# An antibody Fv at the aromatic face of a cold-shock domain

The starting design is an antibody Fv modelled against a CSD (cold-shock domain) containing protein from Alphaproteobacteria. Its heavy chain covers the target's strands, while its light chain meets a short neighbouring helix. All structures and binding outcomes here are computational predictions, not measurements.

Target: MNDRKSGKAVRKKITATVKFFDEAKGFGFVSPEDGSPDAFVHISVLQDTSYTELAEGMRIVCDLADGDRGPQVAAIHEPEDGEVAAPVGQAVEIEGVVVTFVPEHKYGFVAPDGGGKEVFLHIKMLERSEVDMEKFGIDARVRCVVRRGLKGPIADSLELI

Starting design: VH: QVQLVQSGAEVKKPGASVKVSCKAFGYTFTDYFIHWVRQAPGQGLEWVGWIQPEYGYVNYAQKFQGRVTMTRDTSISTAYMELSRLRSDDTAVYYCARLRLSPLALDIWGQGTMVTVSS VL: DIQMTQSPSSVSASVGDRVTIACRASESIGNKLNWYQQRPGKAPQLLIYAASNLQSGVPSRFSGSGSGTDFTLTINSLQPEDFATYYCQQLKGMTFTFGGGTKLEIK

Modelled complex:
Amino acid sequence: MNDRKSGKAVRKKITATVKFFDEAKGFGFVSPEDGSPDAFVHISVLQDTSYTELAEGMRIVCDLADGDRGPQVAAIHEPEDGEVAAPVGQAVEIEGVVVTFVPEHKYGFVAPDGGGKEVFLHIKMLERSEVDMEKFGIDARVRCVVRRGLKGPIADSLELI
Amino acid sequence: QVQLVQSGAEVKKPGASVKVSCKAFGYTFTDYFIHWVRQAPGQGLEWVGWIQPEYGYVNYAQKFQGRVTMTRDTSISTAYMELSRLRSDDTAVYYCARLRLSPLALDIWGQGTMVTVSS
Amino acid sequence: DIQMTQSPSSVSASVGDRVTIACRASESIGNKLNWYQQRPGKAPQLLIYAASNLQSGVPSRFSGSGSGTDFTLTINSLQPEDFATYYCQQLKGMTFTFGGGTKLEIK
């Protein structure tokens, strides 16, 4: 949305796909889905959010401002509740144990058998996977397809084992 | 020894342009943003803008939009700031500074370049 | 652009005194606030980053606090070398404005 009728100073809530972000150099680019040119992203805009990284292929909602060499990202909005960031990435299958389940806040975690970072579960993923909720809970053994999410590994699907 | 070395003092007449240089030593020039900050005699620091040296992207304070141009030459690790249509109130020391990225800070400053605008 | 307001604009104090300098942002900037010290005739030097972290080599008599819109720099037990001008700077977004400065003078 334009925040004023005068034109292209700031365009709000534009969906864009991350082209790359180089944390060592403090900048990157996103490709707006409205077809406008790639937009420059300064690291300070990222550091004002809960995002820990901007990986190639991530979809974000951002505000765009005009700049001398093309649009620049003026703000990155936080993801909506329950939204799964689904960048194209390697799927990894793991087995593990549910160690956290907080259905009133719609999340849980799986500890992988092989160690490593706990895998985030969202209740909508359990619904899509048609998990038998009578058998699901803390200490349940599960097999998950895991992909990279906004804040770490996230289960894309899950089955009880 | 990381440092930024700026060009020497300039005296200009109103209406002219000035181009100040800032050469980087001791680090990879294209890895860090360069900021320009000015200070009129007896006054505070005023942010002018930044340049990302690898791709040349810039952002300027609104006050300077249309009069300032920031550029660089990566082959000699040098950033430039050009200010046009000079007025007497552009008389100031102009600093370049490197933006450290984690966390963000202007951690290395040039020595400053005095630009005097007088009839 | 985010406006930064420093107070006081100047303060007179003696060696050994405790001094507090305030900085206020026109909107929330989280902890994206740095402090710089500038001695007469010299370039500014980084003193504190991310509101409260001392830059390497800065004496522990300096401290910073605050978040959101209100920030303070405190100097405990002033030394002769601390008589300088102090600036806050916000680093949120793509513009990086400074406060107006606080000149610390010997009484």

Numbering is sequential along each chain, and binder residues are marked heavy or light. Heavy F33, W50, Q52, Y55 and Y57 lie over an aromatic face formed by target F27, F29, F40 and H42. At the edges, heavy E54 forms a salt bridge with target K25, and light K92 with target D48. Heavy L104 and the light chain approach the helix around target S44 and Q47. Each mutant is built on the best design so far, called the current lead.

## The heavy chain over the strands

The first mutant, heavy F33A/L104Y, removes a CDR-H1 ring that touches target G26, F40 and H42, and enlarges a CDR-H3 leucine lying against target S44 and Q47. Relative to the starting design, it is predicted to bind worse. No reliable complex emerges. Lost aromatic packing is a plausible cause, but so is crowding by the tyrosine.

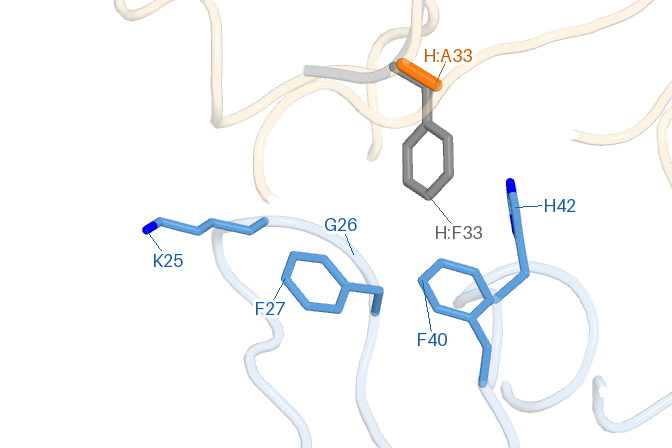
Heavy F33A overlaid on the starting pose near target G26, F40 and H42, with the old side chain gray, the new one orange and target residues blue. Only one of the repeated predictions is pictured each time, with dashes for its possible hydrogen bonds; some don't hold up in repeat predictions, and the text doesn't count them.

Heavy W50M/N59L replaces a CDR-H2 tryptophan resting on target F40 and H42, and an asparagine with no steady contact. The computed verdict is a loss. The binding geometry is uncertain, though a flexible methionine may cover those rings less well than a broad indole.

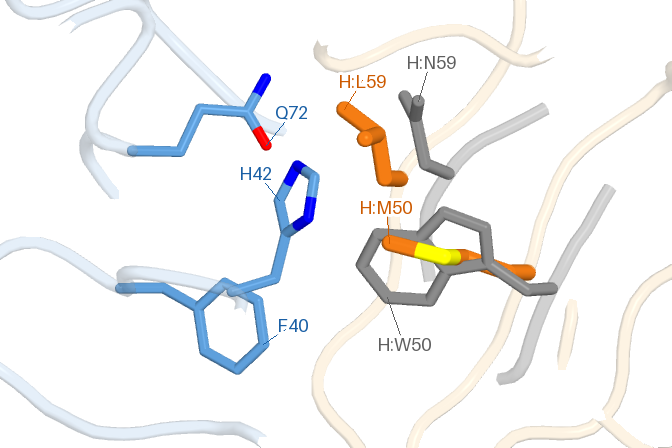
Heavy W50M/N59L with target F40, H42 and Q72.

Consider heavy Q52V/Y57F, where the glutamine touches target F27 and F40 and the tyrosine touches target F29, F40 and R69. Predicted affinity is lowered. Without a dependable pose, contacts cannot show whether the shorter side chain or the missing hydroxyl is responsible.

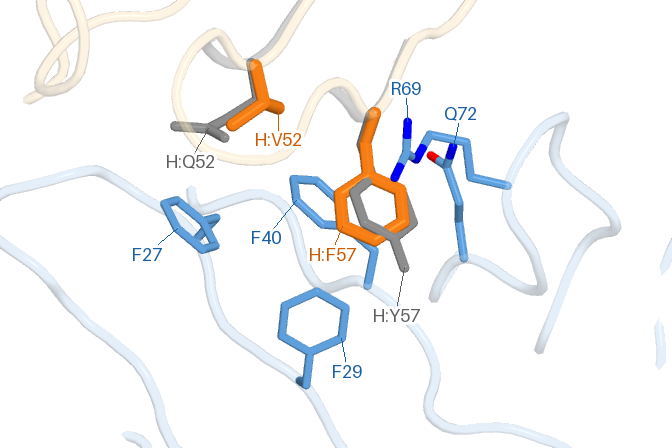
Heavy Q52V/Y57F overlaid on the starting pose near target F27, F29, F40 and R69.

Heavy Y57V/V58Y with light F96L changes the same tyrosine, a valine that meets target D68 and hydrogen-bonds through its backbone to Q72, and a CDR-L3 ring against target H42 and S44. This mutant is expected to bind worse, leaving the starting design as the current lead. Its placement is unresolved, and the cost could lie in either lost ring or in the added bulk at heavy 58.

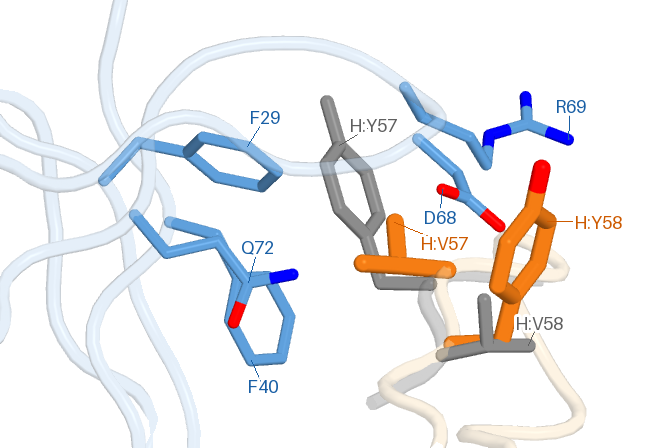
Heavy Y57V/V58Y overlaid on the starting pose near target F29, F40, D68 and Q72.

## Between the helix and the aromatic face

Heavy L101V with light K32Y shortens a CDR-H3 leucine on target K25 and G26, and replaces a CDR-L1 lysine that touches target Q47 and hydrogen-bonds to its backbone. The computed verdict is a large gain, and both replacements enter the current lead. Heavy V101 sits against target G26 and I43, and light Y32 against Q47. Elsewhere, heavy D31 gains a salt bridge to target K25, heavy F33 reaches F27 and heavy Y57 reaches G70, while heavy E54 and L104 lose their packing against K25 and S44, respectively. The Fv may be settling more snugly, although neither replacement can be credited alone.

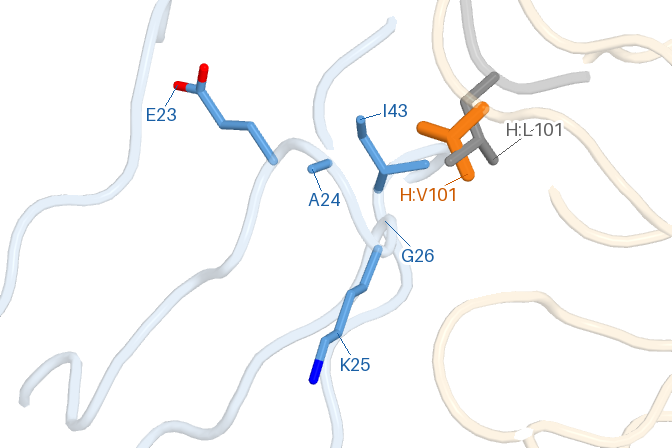
Heavy L101V with target K25, G26 and I43.

Consider heavy Y57F/V58T. In the current lead, the tyrosine spans target F29, F40, R69, G70 and Q72 and hydrogen-bonds to the R69 backbone, while the valine touches D68. Predicted affinity is essentially unchanged, and the pair is not kept. Phenylalanine preserves the packing without the hydrogen bond; threonine loses target D68 but keeps the backbone bond to Q72. The ring appears to matter more than its hydroxyl.

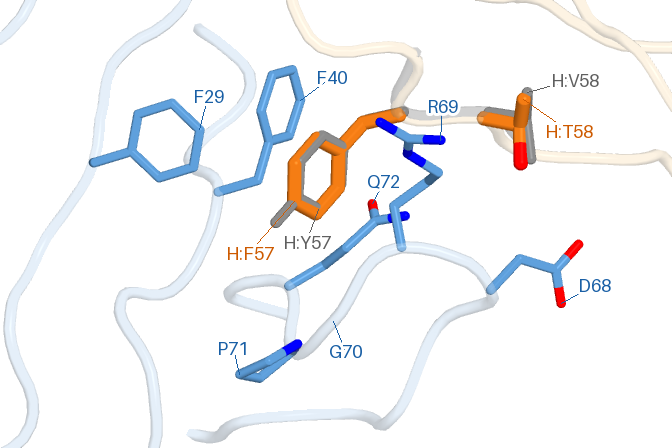
Heavy Y57F/V58T with target F29, F40, D68, R69 and Q72.

Heavy L104D puts a carboxylate where leucine now only grazes target I43 and Q47. Relative to the current lead, it is predicted to bind far worse. The aspartate finds no stable partner, and backbone hydrogen bonds from light L91 to target Q47 and light G93 to target S44 disappear. An unpaired charge is costly to shield from water, and may here unsettle the light chain's hold on the helix.

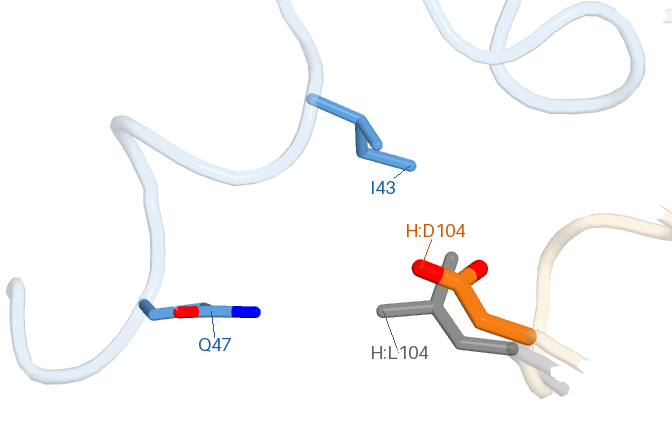
Heavy L104D with target I43 and Q47.

Heavy Y55V with light M94F replaces a tyrosine on target F27 and F29 and a methionine now on target H42 and V45. The computed verdict is neutral, so the current lead stands. Valine still touches both target rings, and light F94 meets target V45, Q72 and A74. Nearby gains and losses may cancel: heavy E54 reaches target F27, for example, while heavy Y57 leaves F29.

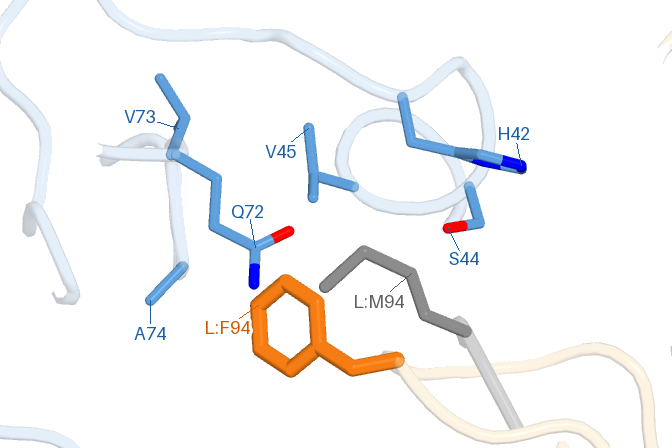
Light M94F with target H42, V45, Q72 and A74.

Consider heavy V101I, which adds a carbon to the side chain facing target G26 and I43. Predicted affinity is neither raised nor lowered, and valine stays. Isoleucine keeps those contacts and also reaches target K25, suggesting room for either β-branched residue but little reward for the extra reach.

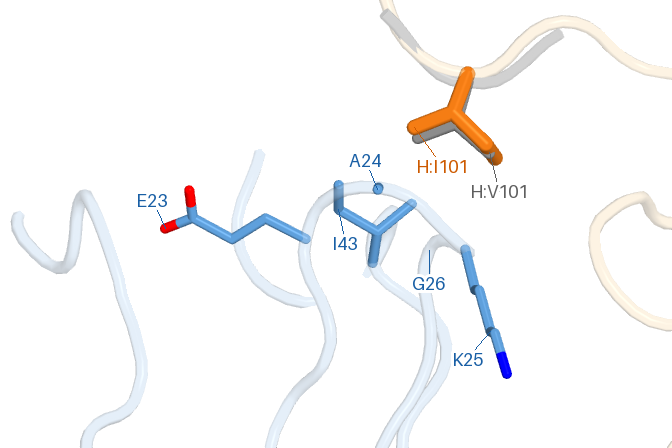
Heavy V101I with target K25, G26 and I43.

Heavy Q52V/Y57E/L104Y alters the glutamine on target F27 and F40, the tyrosine between target F40 and R69, and the leucine skirting the helix. It is expected to bind far worse than the current lead. No trustworthy pose results. A carboxylate against the aromatic face is a likely liability, though the other replacements may contribute.

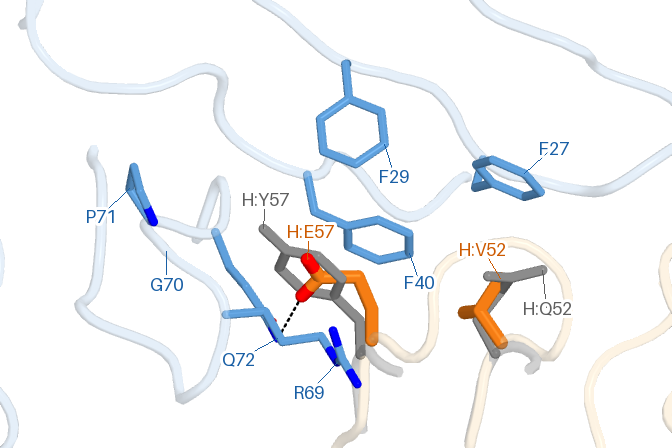
Heavy Q52V/Y57E with target F27, F29, F40 and R69.

Heavy V101D/L104D with light L91D places aspartates at the CDR-H3 positions facing target G26, I43 and Q47, and at a CDR-L3 position whose backbone bonds to Q47. The computed verdict is a large loss. The complex is poorly defined, plausibly because clustered negative charges repel one another and replace nonpolar surface. Heavy L104D alone could account for much of this.

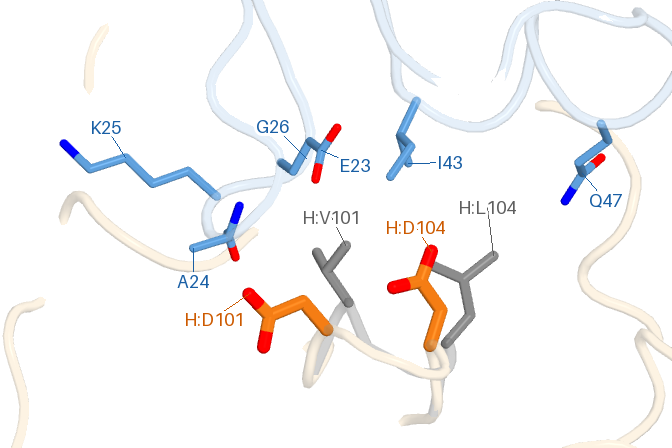
Heavy V101D/L104D overlaid on the current lead's pose near target G26, I43 and Q47.

## CDR-H2 and the light-chain loops

Consider heavy Y55E, at the tyrosine covering target F27 and F29. Predicted affinity is sharply lowered, and the Fv has no convincing placement. Since a mutant with valine here holds level, the likely problem is charge against the phenylalanines more than the missing ring.

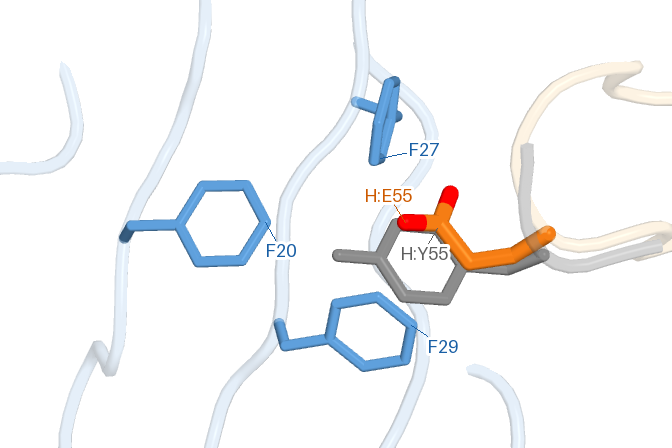
Heavy Y55E with target F20, F27 and F29.

Light L91A trims a leucine whose contact with the target is a backbone hydrogen bond to Q47. It is predicted to bind better and becomes the current lead. That bond persists, the backbone bond to target S44 passes from light G93 to light M94, and heavy E54 gains contact with target F27. Alanine adds no contact itself, so the benefit is probably indirect, perhaps through a relaxation of CDR-L3.

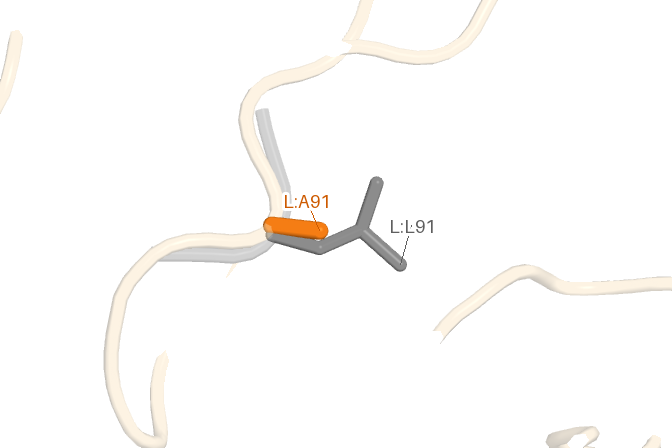
Light L91A, with no target residue near enough to be drawn.

Heavy Y55V/G56D with light Y32R changes a tyrosine now touching target F20, F27 and F29, a glycine whose backbone bonds to target R69, and the light-chain tyrosine on target Q47. The computed verdict is a gain, and all three are carried forward. Heavy V55 meets target F27, F29 and F40. Heavy D56 keeps the backbone bond and adds a salt bridge to R69, which also bonds to heavy Y60. Light R32 retains target Q47 and pairs with D48, although light A91 and G93 lose their backbone bonds to Q47. Complementary charges at the rim may explain the gain, but the individual effects are not separated.

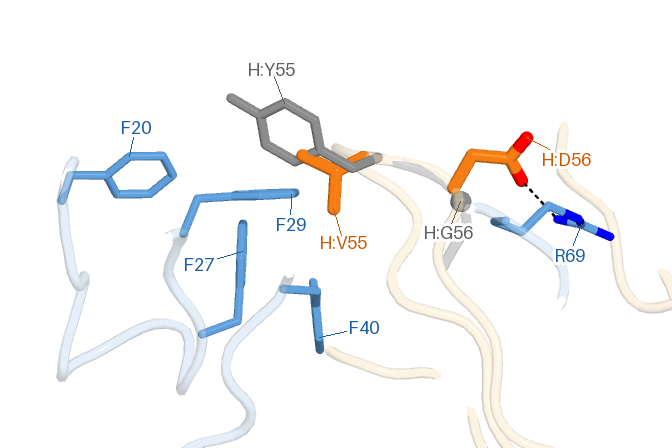
Heavy Y55V/G56D with target F20, F27, F29, F40 and R69.

Consider heavy W50S/Q52V, which shrinks the tryptophan on target F40 and H42 and the glutamine on target F27 and F40. Relative to the current lead, predicted affinity is lowered. Valine keeps the glutamine's partners, whereas serine makes no lasting contact; heavy V55 also loses target F40, and heavy Y57 loses F29. This points toward the missing indole without clearing the valine.

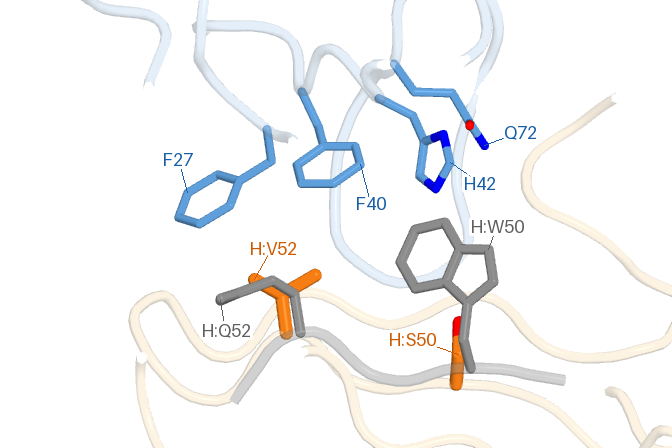
Heavy W50S/Q52V with target F27, F40 and H42.

Heavy Y57F, now alone, removes the hydroxyl from the tyrosine that bonds to the backbone of target R69. It is expected to bind about as well as the current lead, which keeps tyrosine. The bond goes, but packing against target F29, F40, R69, G70 and Q72 remains, again suggesting that the ring does the work. That casts suspicion on the valine in heavy Q52V/Y57F, albeit in a different background.

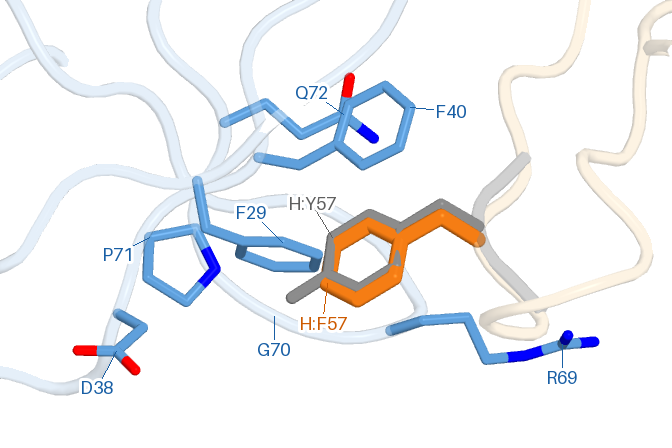
Heavy Y57F with target F29, F40, R69, G70 and Q72.

Heavy D56T/Y57R removes the aspartate paired with target R69 and exchanges that same ring for arginine. The computed verdict is a large loss. New contacts cannot be assigned with confidence, but the missing salt bridge, lost ring packing and repulsion from target R69 could all contribute.

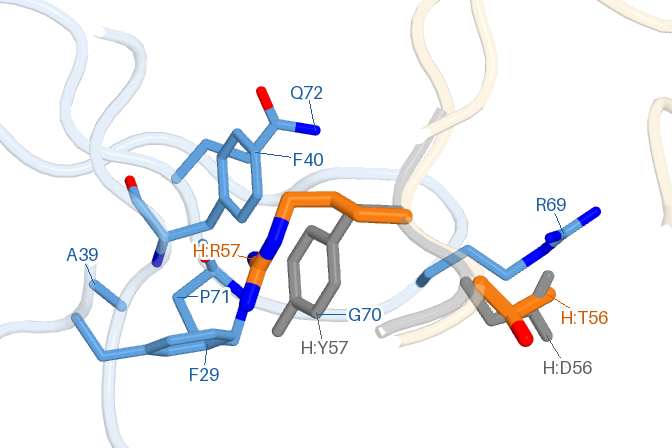
Heavy D56T/Y57R overlaid on the current lead's pose near target F29, F40 and R69.

## The interface as a whole

The highest-ranked design carries heavy Y55V/G56D/L101V and light K32R/L91A relative to the start. It is predicted to bind far better than the starting design, with a confidently modelled interface.

Final design: VH: QVQLVQSGAEVKKPGASVKVSCKAFGYTFTDYFIHWVRQAPGQGLEWVGWIQPEVDYVNYAQKFQGRVTMTRDTSISTAYMELSRLRSDDTAVYYCARLRVSPLALDIWGQGTMVTVSS VL: DIQMTQSPSSVSASVGDRVTIACRASESIGNRLNWYQQRPGKAPQLLIYAASNLQSGVPSRFSGSGSGTDFTLTINSLQPEDFATYYCQQAKGMTFTFGGGTKLEIK

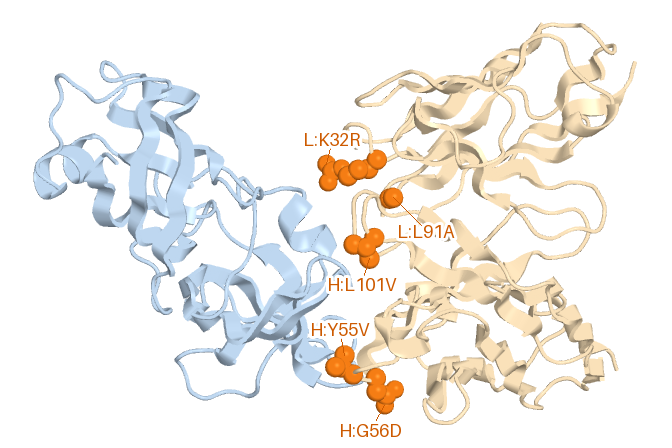
The final complex, with the target pale blue, the binder pale orange and side chains that differ from the start as orange spheres.

The predictions favor an uncharged, largely aromatic cover for target F27, F29, F40 and H42. Heavy 57 takes tyrosine or phenylalanine, and heavy 55 tyrosine or valine. Heavy F33, W50 and Q52 are best retained, although the evidence comes only from combined replacements. Toward the helix, the favored designs have valine or isoleucine at heavy 101, leucine at heavy 104 and a small alanine at light 91.

Charge is favored at the rim, where it has a partner: heavy D31 and E54 with target K25, heavy D56 with target R69, and light R32 with target D48. The predictions argue against acidic residues at heavy 55 and 104 and, less directly, against charge at heavy 57 or 101 and against stripping the central rings at heavy 33, 50 and 57.